# Tuning an antibody Fv against an MPN domain-containing protein

Our target is an MPN domain-containing protein from Lachnospiraceae: MAKKQLQSVVELEQNRISIIRTIAVREKSYWNKAKCFCCPEDAAEFAKPLFESADKEYLVVCCLDGKSQPVSMEVVAVGMVNQCLVGMREVFKNAILSNAVSIIVFHNHPSGDSHPSSSDLEISKKLRQAGILIGIEVLDHIVLGDDEFHSIANILNWDSWKENNVII

Our starting Fv, numbered sequentially along each chain: VH: EVQLQQSGAELVRPGSSVKISCKGSGYTFTSYFMNWVKQRPGQGLEWIGQIFPSLDITNYNGKFKGKATLTADKSSSTAYMQLSSLTSEDSAVYFCASVSELYFTIENFWGQGTSVTVSS VL: DIVLTQSPASLTVSLGQRATISCRASESVGRYGKSIIHWYQQKPGQPPKLLIYRNSNLKSGIPARFSGSGSRTDFTLTINPVEADDVATYYCQQYPGGTVTFGGGTKLEIK

The two are predicted to dock like this:
């Protein structure tokens, strides 16, 4: 009697789903000297202070409005940044919630050498494809080192790379 | 001191091919795009394309696709441009140029130019 | 492709005067949605030399009498005052991630 009812009640509770509402909570703020980004150099200058004391790799997503002005940022990954650890859901979550028109993705190399790895290039290709599919453009993927950077979008020539639409 | 040293002048026949070189020194060759620019006598500058040596990634002006082929040898820090099916329209001075964004400024280095003359 | 139209094609000024060179882009393009212009000086028998990068930034070692301005599709190189050493052809160049375009050039001469 009581034992079967308790098991039935537990099974009934396990068969429910939550009705949820999501909200964005401001954790802290970052000084924005730039009005908008016109080129990779603008974005790299904006992001440089984020990584000045970094002893690990960080992946940061910056959300932009229709005037290419930064409106929010999120640290998406800490430690070894590679395609197995960086999920497209994690990258685009804040962008969707912030109604971003576009994003720029940053990461650093603690070594100070901003030269992209093959893993960095694979992450960039996935980011580009996901942005096209979701409708939130990824303007760039910028690797920061010690007073240097590389724009992977420039290296991969995203302005002329029409195959991204075909591959999807 | 950064230097881009190009190969010497070429006199070639119509329908043939030519390969010119650009050797970079005094900087990290693999970290920058190498650009190629055409200038016919008394005329303006025309971008041919670029190569990113470490990744062997090339971008071409559509006008020069099929005409120009860009390669690089990382071990010798040398970029190459091959021009095929030469005509008199290909007679020009060709420059290599390296552009860097690695120091939050633009560093811009040009070779001395290589004269290519196509004549019968 | 972007077309960069320079005007005038040729310009003659007196020493000490102001020279103004225009560059107009056919459209504002690039993944950032904006046109960025570099300015070059070329003397006969020499490769081009960068004067102004990203519209208005003076390259290190270039005299302050050179300046750049403009936005969107209309850009200007100003030389003030013009000196004898400034006799050259001047080119604007678009800064894209894919296709690089030069203007047709403006030849500066001194009376």
């Amino acid at each position: 009697m009581a034992k079967k009812q308790l098991q039935s009640v537990v099974e009934l509770e396990q068969n429910r789903i939550s009705i949820i509402r999501t909200i964005a909570v401001r954790e802290k703020s970052y000084w924005n000297k730039a009005k908008c980004f016109c080129c990779p150099e603008d974005a790299a200058e904006f992001a440089k202070p984020l990584f000045e004391s970094a002893d690990k790799e960080y992946l940061v997503v910056c959300c932009l409005d229709g005037k290419s002005q930064p409106v929010s940022m999120e640290v998406v990954a800490v430690g070894m940044v590679n395609q197995c650890l960086v999920g497209m859901r994690e990258v685009f979550k804040n962008a969707i919630l912030s109604n971003a028109v576009s994003i720029i993705v940053f990461h650093n190399h603690p070594s100070g050498d901003s030269h992209p790895s093959s893993s960095d290039l694979e992450i960039s290709k996935k980011l580009r494809q996901a942005g096209i599919l979701i409708g939130i453009e990824v303007l760039d993927h910028i690797v920061l080192g010690d007073d240097e950077f590389h724009s992977i979008a420039n290296i991969l020539n995203w302005d002329s790379w029409k195959e991204n639409n075909v591959i999807i | 001191e950064v230097q881009l040293q190009q190969s010497g002048a070429e006199l070639v026949r119509p329908g043939s091919s030519v390969k010119i070189s650009c050797k970079g020194s005094g900087y990290t060759f693999t970290s920058y795009f190498m650009n190629w620019v055409k200038q016919r006598p008394g005329q303006g500058l025309e971008w041919i394309g670029q190569i990113f040596p470490s990744l062997d990634i090339t971008n071409y002006n559509g006008k020069f696709k099929g005409k120009a082929t860009l390669t690089a040898d990382k071990s010798s820090s040398t970029a190459y441009m091959q021009l095929s099916s030469l005509t008199s329209e290909d007679s020009a001075v060709y420059f290599c140029a390296s552009v860097s964004e690695l120091y939050f400024t633009i560093e811009n280095f040009w070779g001395q130019g290589t004269s290519v003359t196509v004549s019968s | 492709d972007i077309v960069l139209t320079q005007s005038p094609a040729s310009l003659t000024v007196s020493l000490g005067q102001r020279a103004t060179i225009s560059c107009r882009a056919s459209e504002s393009v690039g993944r950032y949605g904006k046109s960025i212009i570099h300015w070059y000086q070329q003397k006969p028998g020499q490769p081009p030399k960068l004067l102004i990068y990203r519209n208005s930034n003076l390259k290190s070692g270039i005299p302050a009498r050179f300046s750049g301005s403009g936005s969107r599709t209309d850009f200007t190189l100003t030389i003030n005052p013009v000196e004898a050493d400034d006799v050259a052809t001047y080119y604007c160049q678009q800064y894209p991630g894919g296709t690089v375009t030069f203007g047709g050039g403006t030849k500066l001469e001194i009376k």

Every structure and binding effect here comes from computation, not experiment.

## Round 1: heavy-chain F52L and light-chain R31N

Introduced into the binder, heavy-chain F52L and light-chain R31N give a predicted affinity that is severely compromised. Look at what we give up. Heavy-chain F52 rests against target H115, H150 and I155, while light-chain R31 forms salt bridges with target D140 and D159. Leucine is smaller, and asparagine is short and uncharged. Either could matter, but the variant has no reliable pose to inspect. We keep the starting design as the parent.

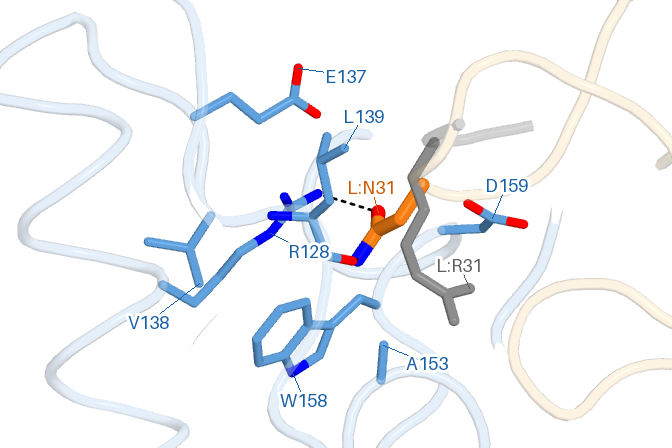
Light-chain R31N, with the old side chain gray, the new one orange, and target residues including L139, A153 and D159 blue. Only one of the repeated predictions is pictured each time, with dashes for its possible hydrogen bonds; some don't hold up in repeat predictions, and the text doesn't count them.

## Round 2: heavy-chain L102W and light-chain Y32F

Predicted binding by the heavy-chain L102W, light-chain Y32F variant trails far behind the parent's. Light-chain Y32 lies against target F37 through P40 and I104, and hydrogen-bonds to D140. Phenylalanine lacks its hydroxyl. Heavy-chain L102 only grazes target D147 through F149, where tryptophan might be too bulky. Without a dependable pose we cannot tell which matters, and we drop both.

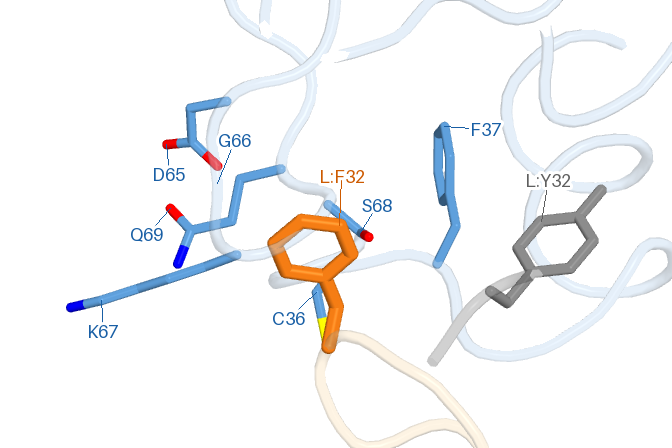
Light-chain Y32F laid onto the parent's pose, near target F37, K67 and S68.

## Round 3: heavy-chain S31G and light-chain G30N

Under heavy-chain S31G and light-chain G30N, the interface is expected to become much weaker. Heavy-chain S31 hydrogen-bonds to target H150 through its backbone, and light-chain G30 just brushes target D159. Those contacts hardly explain why the variant finds no convincing pose. Adding or removing glycine may disturb loop shape. The parent stays.

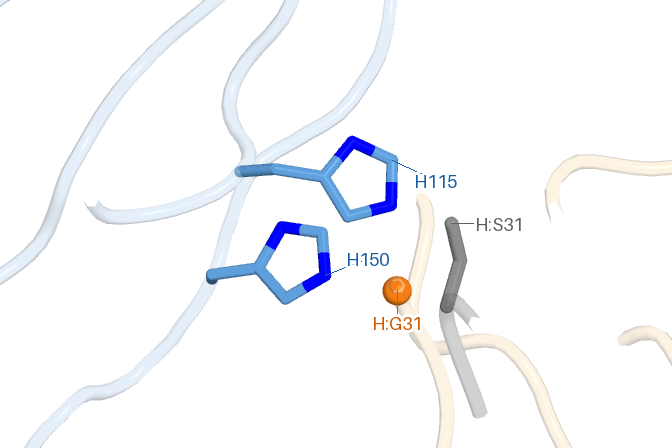
Heavy-chain S31G beside target H115 and H150.

## Round 4: heavy-chain Y103F and light-chain G97Y

The heavy-chain Y103F, light-chain G97Y variant gains predicted affinity. Heavy-chain Y103 scarcely reaches target D147. Phenylalanine instead settles among target A44, E45, K48, L144 and D147 through F149, with a backbone hydrogen bond to D147. Losing the hydroxyl plausibly makes the ring easier to bury in this pocket.

Meanwhile, light-chain Y97 touches target P40 and hydrogen-bonds to the backbone of C38, contacts glycine lacks. Both mutations may contribute, and both go into the new parent.

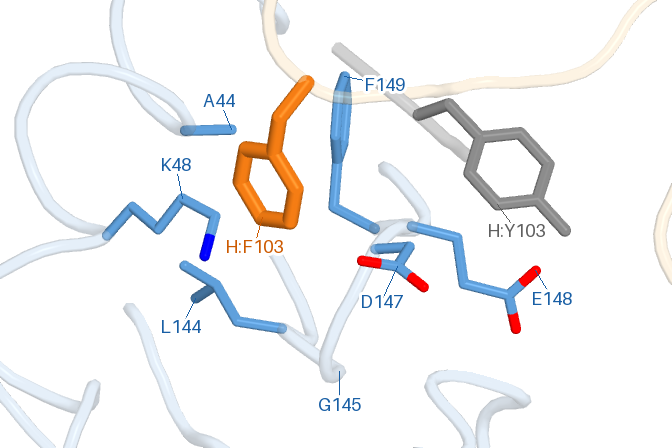
Heavy-chain Y103F, with the old binder laid onto the new pose, among target A44, K48, L144 and F149.

## Round 5: heavy-chain E101N and light-chain Y32W

The computed effect of heavy-chain E101N with light-chain Y32W is favorable. Notice that hydrogen bonds disappear here. Light-chain W32 loses tyrosine's bond to target D140 but still covers F37 through P40, I104 and L139, a largely nonpolar patch that may suit the broader ring.

Heavy-chain N101 keeps its backbone bond to target F149 while losing glutamate's bonds to S151 and N154. Shedding a negative charge near an acidic surface might compensate. We carry both mutations forward.

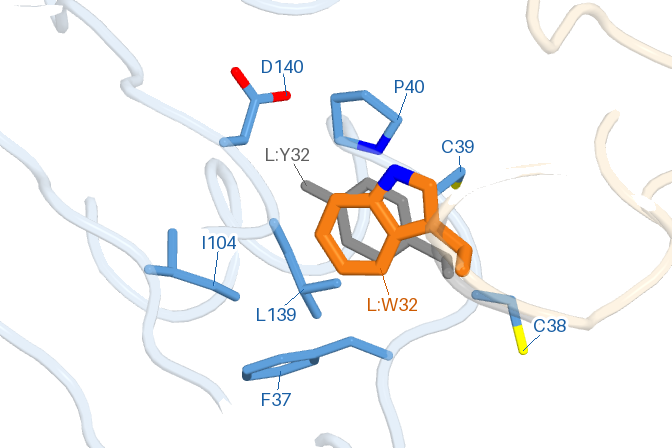
Light-chain Y32W against target F37, C38, C39, P40, I104 and L139.

## Round 6: heavy-chain L55G and F103M

Against the target, the heavy-chain L55G, F103M variant is predicted to perform on par with the parent. Methionine retains the backbone bond to target D147 and most of phenylalanine's packing, though not with D146 or F149. Glycine gives up leucine's contact with target L121. Unless the effects cancel, the pocket accepts a flexible hydrophobe and the L121 contact is dispensable. We keep the parent.

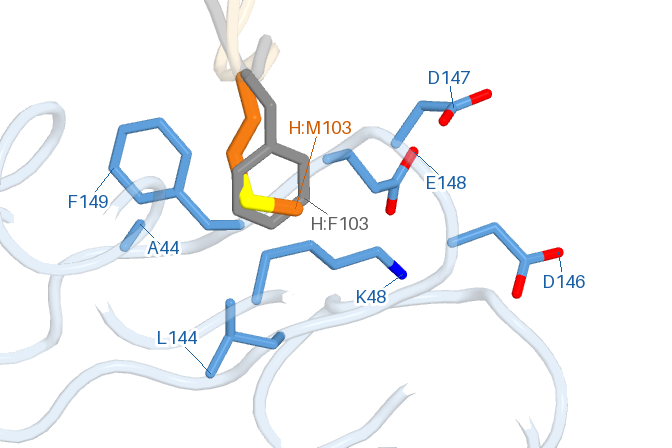
Heavy-chain F103M among target A44, K48, L144, D147 and F149.

## Round 7: heavy-chain T30I and light-chain R31E

Heavy-chain T30I and light-chain R31E give a modelled affinity that is compromised. Heavy-chain position 30 only skims target H115, before and after. The bigger change is at light-chain position 31, where glutamate loses the salt bridges to target D140 and D159 and the hydrogen bonds to L139 and N154. Facing acids with another acid is the likely problem. Neither mutation is kept.

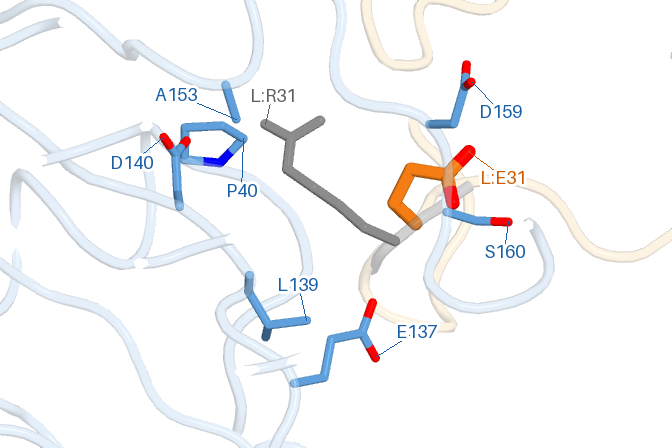
Light-chain R31E near target E137, L139, D140 and D159.

## Round 8: heavy-chain N101L and L102S

Binding by the heavy-chain N101L, L102S variant is computed to trail the parent's. Heavy-chain L101 still touches target F149, but the backbone hydrogen bond is gone, and heavy-chain S102 remains peripheral. Next door, heavy-chain F103 loses its backbone bond to target D147. I infer that these side chains help position the CDR-H3 backbone. The parent stands.

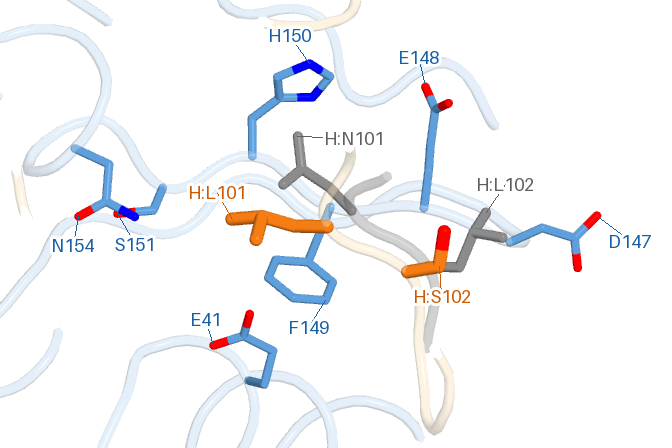
Heavy-chain N101L and L102S alongside target D147, E148 and F149.

## Round 9: heavy-chain F103Y and light-chain W32E

With heavy-chain F103Y and light-chain W32E, the modelled interface becomes far weaker. We restore a hydroxyl at the target's L144 and F149 pocket, and replace the ring on its F37 and I104 patch with a charge. Both could be costly to bury, though no trustworthy pose emerges to check. We discard the pair.

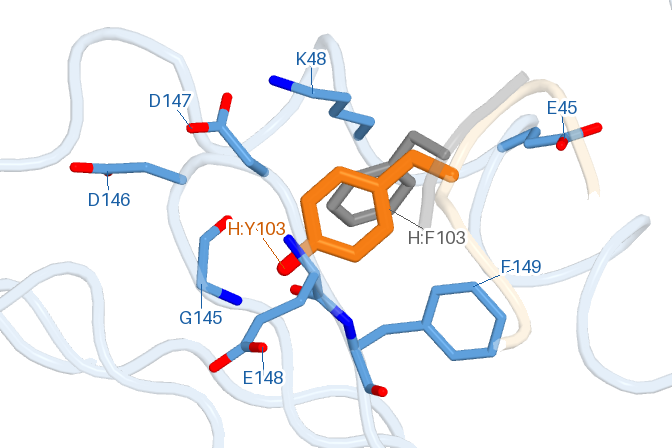
Heavy-chain F103Y laid onto the parent's pose, near target E45, K48, D147 and F149.

## Round 10: light-chain R54Y and P96M

The light-chain R54Y, P96M variant loses a great deal of predicted affinity. In the parent, light-chain R54 forms salt bridges with target D42 and E45. Tyrosine gives those up and hydrogen-bonds to target E41, while light-chain Y95 loses its own bond there. Light-chain position 96 makes little contact either way, although proline may brace its loop. Lost charge pairing is a plausible cause, and the parent stays.

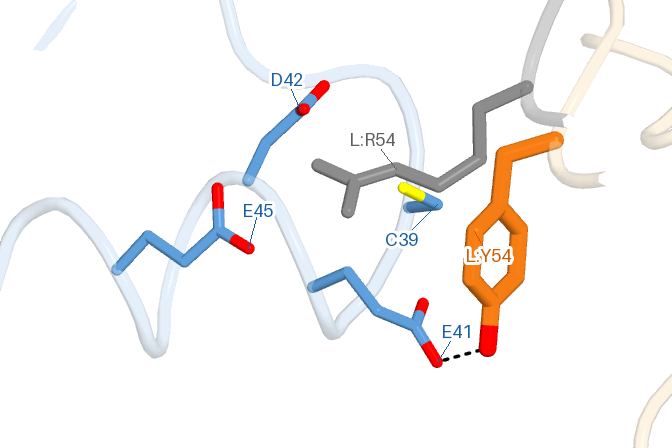
Light-chain R54Y facing target E41, D42 and E45.

## Round 11: light-chain G30W and Y95R

The predicted effect of light-chain G30W with Y95R is detrimental. Light-chain Y95 sits against target C39 and hydrogen-bonds to E41. Arginine reaches target N154 and N164 instead, and light-chain W30 only grazes target E163. The whole pose shifts, and light-chain R31 loses its salt bridge to target D140 while gaining one to E137. The new contacts apparently cannot replace the old, so we keep neither mutation.

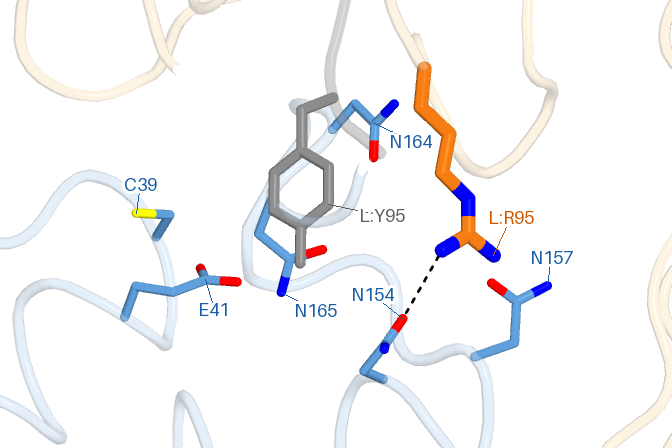
Light-chain Y95R with target C39, E41, N154 and N164.

## Round 12: light-chain Y97D and G98A

The light-chain Y97D, G98A variant is expected to perform better than the parent. Aspartate loses tyrosine's hydrogen bond to target C38 and hardly touches D159, while alanine now rests against D159. Nearby, light-chain W32 gains contact with target D140, and light-chain I36 and P96 with target C39. The loops may seat more snugly, but the contacts do not explain why an acid is tolerated here. This becomes our parent.

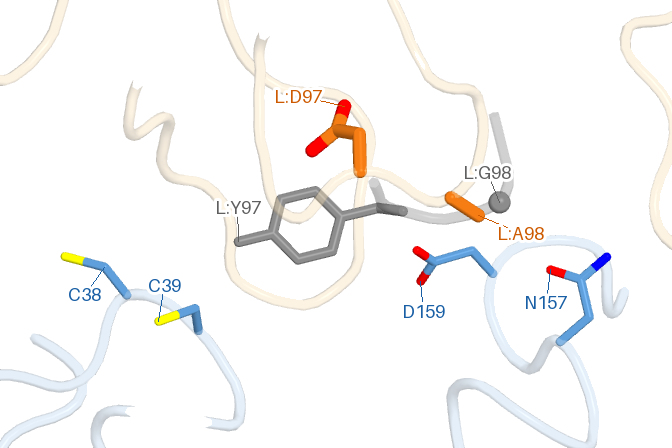
Light-chain Y97D and G98A near target C38, C39, N157 and D159.

## Round 13: heavy-chain F103K and light-chain W32I

Introduced together, heavy-chain F103K and light-chain W32I sharply compromise predicted affinity. Despite the acids nearby, lysine makes only glancing contact with target D147 and F149, and heavy-chain F104 partly takes its place. The backbone bonds from heavy-chain positions 101, 103 and 104 are lost. Isoleucine keeps much of tryptophan's patch but loses target C38 and D140. Poorer filling of both sites probably contributes, and we retain the parent.

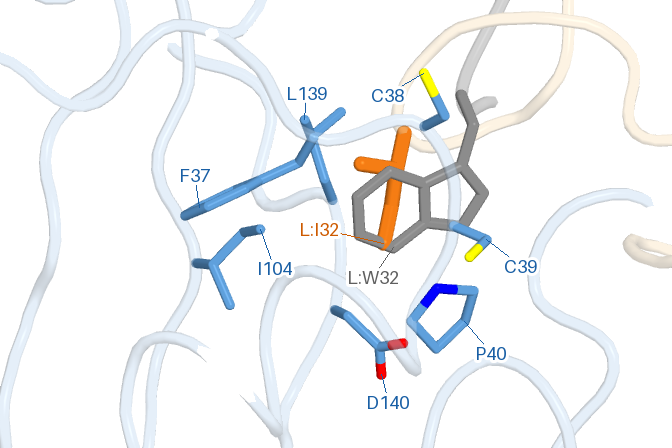
Light-chain W32I against target F37, C39, P40, I104 and L139.

## Round 14: heavy-chain F103Y and light-chain R31G

Predicted binding by the heavy-chain F103Y, light-chain R31G variant falls far short of the parent's. Glycine removes the side chain bridging target D140 and D159, and tyrosine again brings a hydroxyl to the L144 pocket. No credible pose appears, so we cannot divide the blame. Neither mutation is kept.

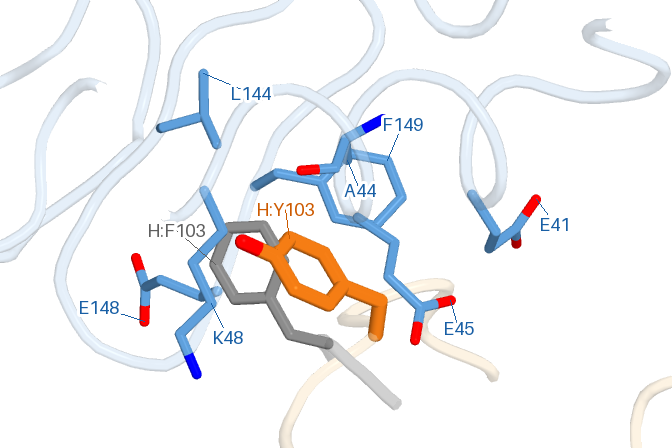
Heavy-chain F103Y near target A44, K48, L144 and F149.

## What this target wants

The best design comes from round 12, and is predicted to bind far better than the start. It carries heavy-chain E101N and Y103F, and light-chain Y32W, G97D and G98A.

Here is its sequence: VH: EVQLQQSGAELVRPGSSVKISCKGSGYTFTSYFMNWVKQRPGQGLEWIGQIFPSLDITNYNGKFKGKATLTADKSSSTAYMQLSSLTSEDSAVYFCASVSNLFFTIENFWGQGTSVTVSS VL: DIVLTQSPASLTVSLGQRATISCRASESVGRWGKSIIHWYQQKPGQPPKLLIYRNSNLKSGIPARFSGSGSRTDFTLTINPVEADDVATYYCQQYPDATVTFGGGTKLEIK

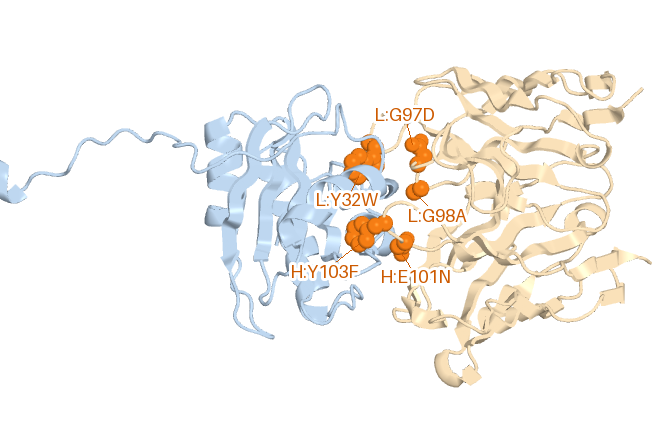
The final complex, with the target pale blue, the binder pale orange, and side chains that differ from the start as orange spheres.

Because mutations come in pairs, each preference remains an inference. The predictions favor two hydrophobic anchors: phenylalanine, or perhaps methionine, at heavy-chain 103 in the target's A44, L144 and F149 pocket, and tryptophan at light-chain 32 on its F37, P40 and I104 patch.

They also favor arginines facing the target's acids, with light-chain R31 at D140 and D159, and light-chain R54 at D42 and E45. In support, light-chain Y95 bonds to target E41, heavy-chain F52 covers target H115, H150 and I155, and heavy-chain N101 pairs its backbone with target F149.

The predictions disfavor polar or charged side chains at either anchor, replacing either arginine, and changes that break the CDR-H3 backbone bonds. They also counsel caution at light-chain G30, which barely meets the target, yet both variants that replace it fare worse.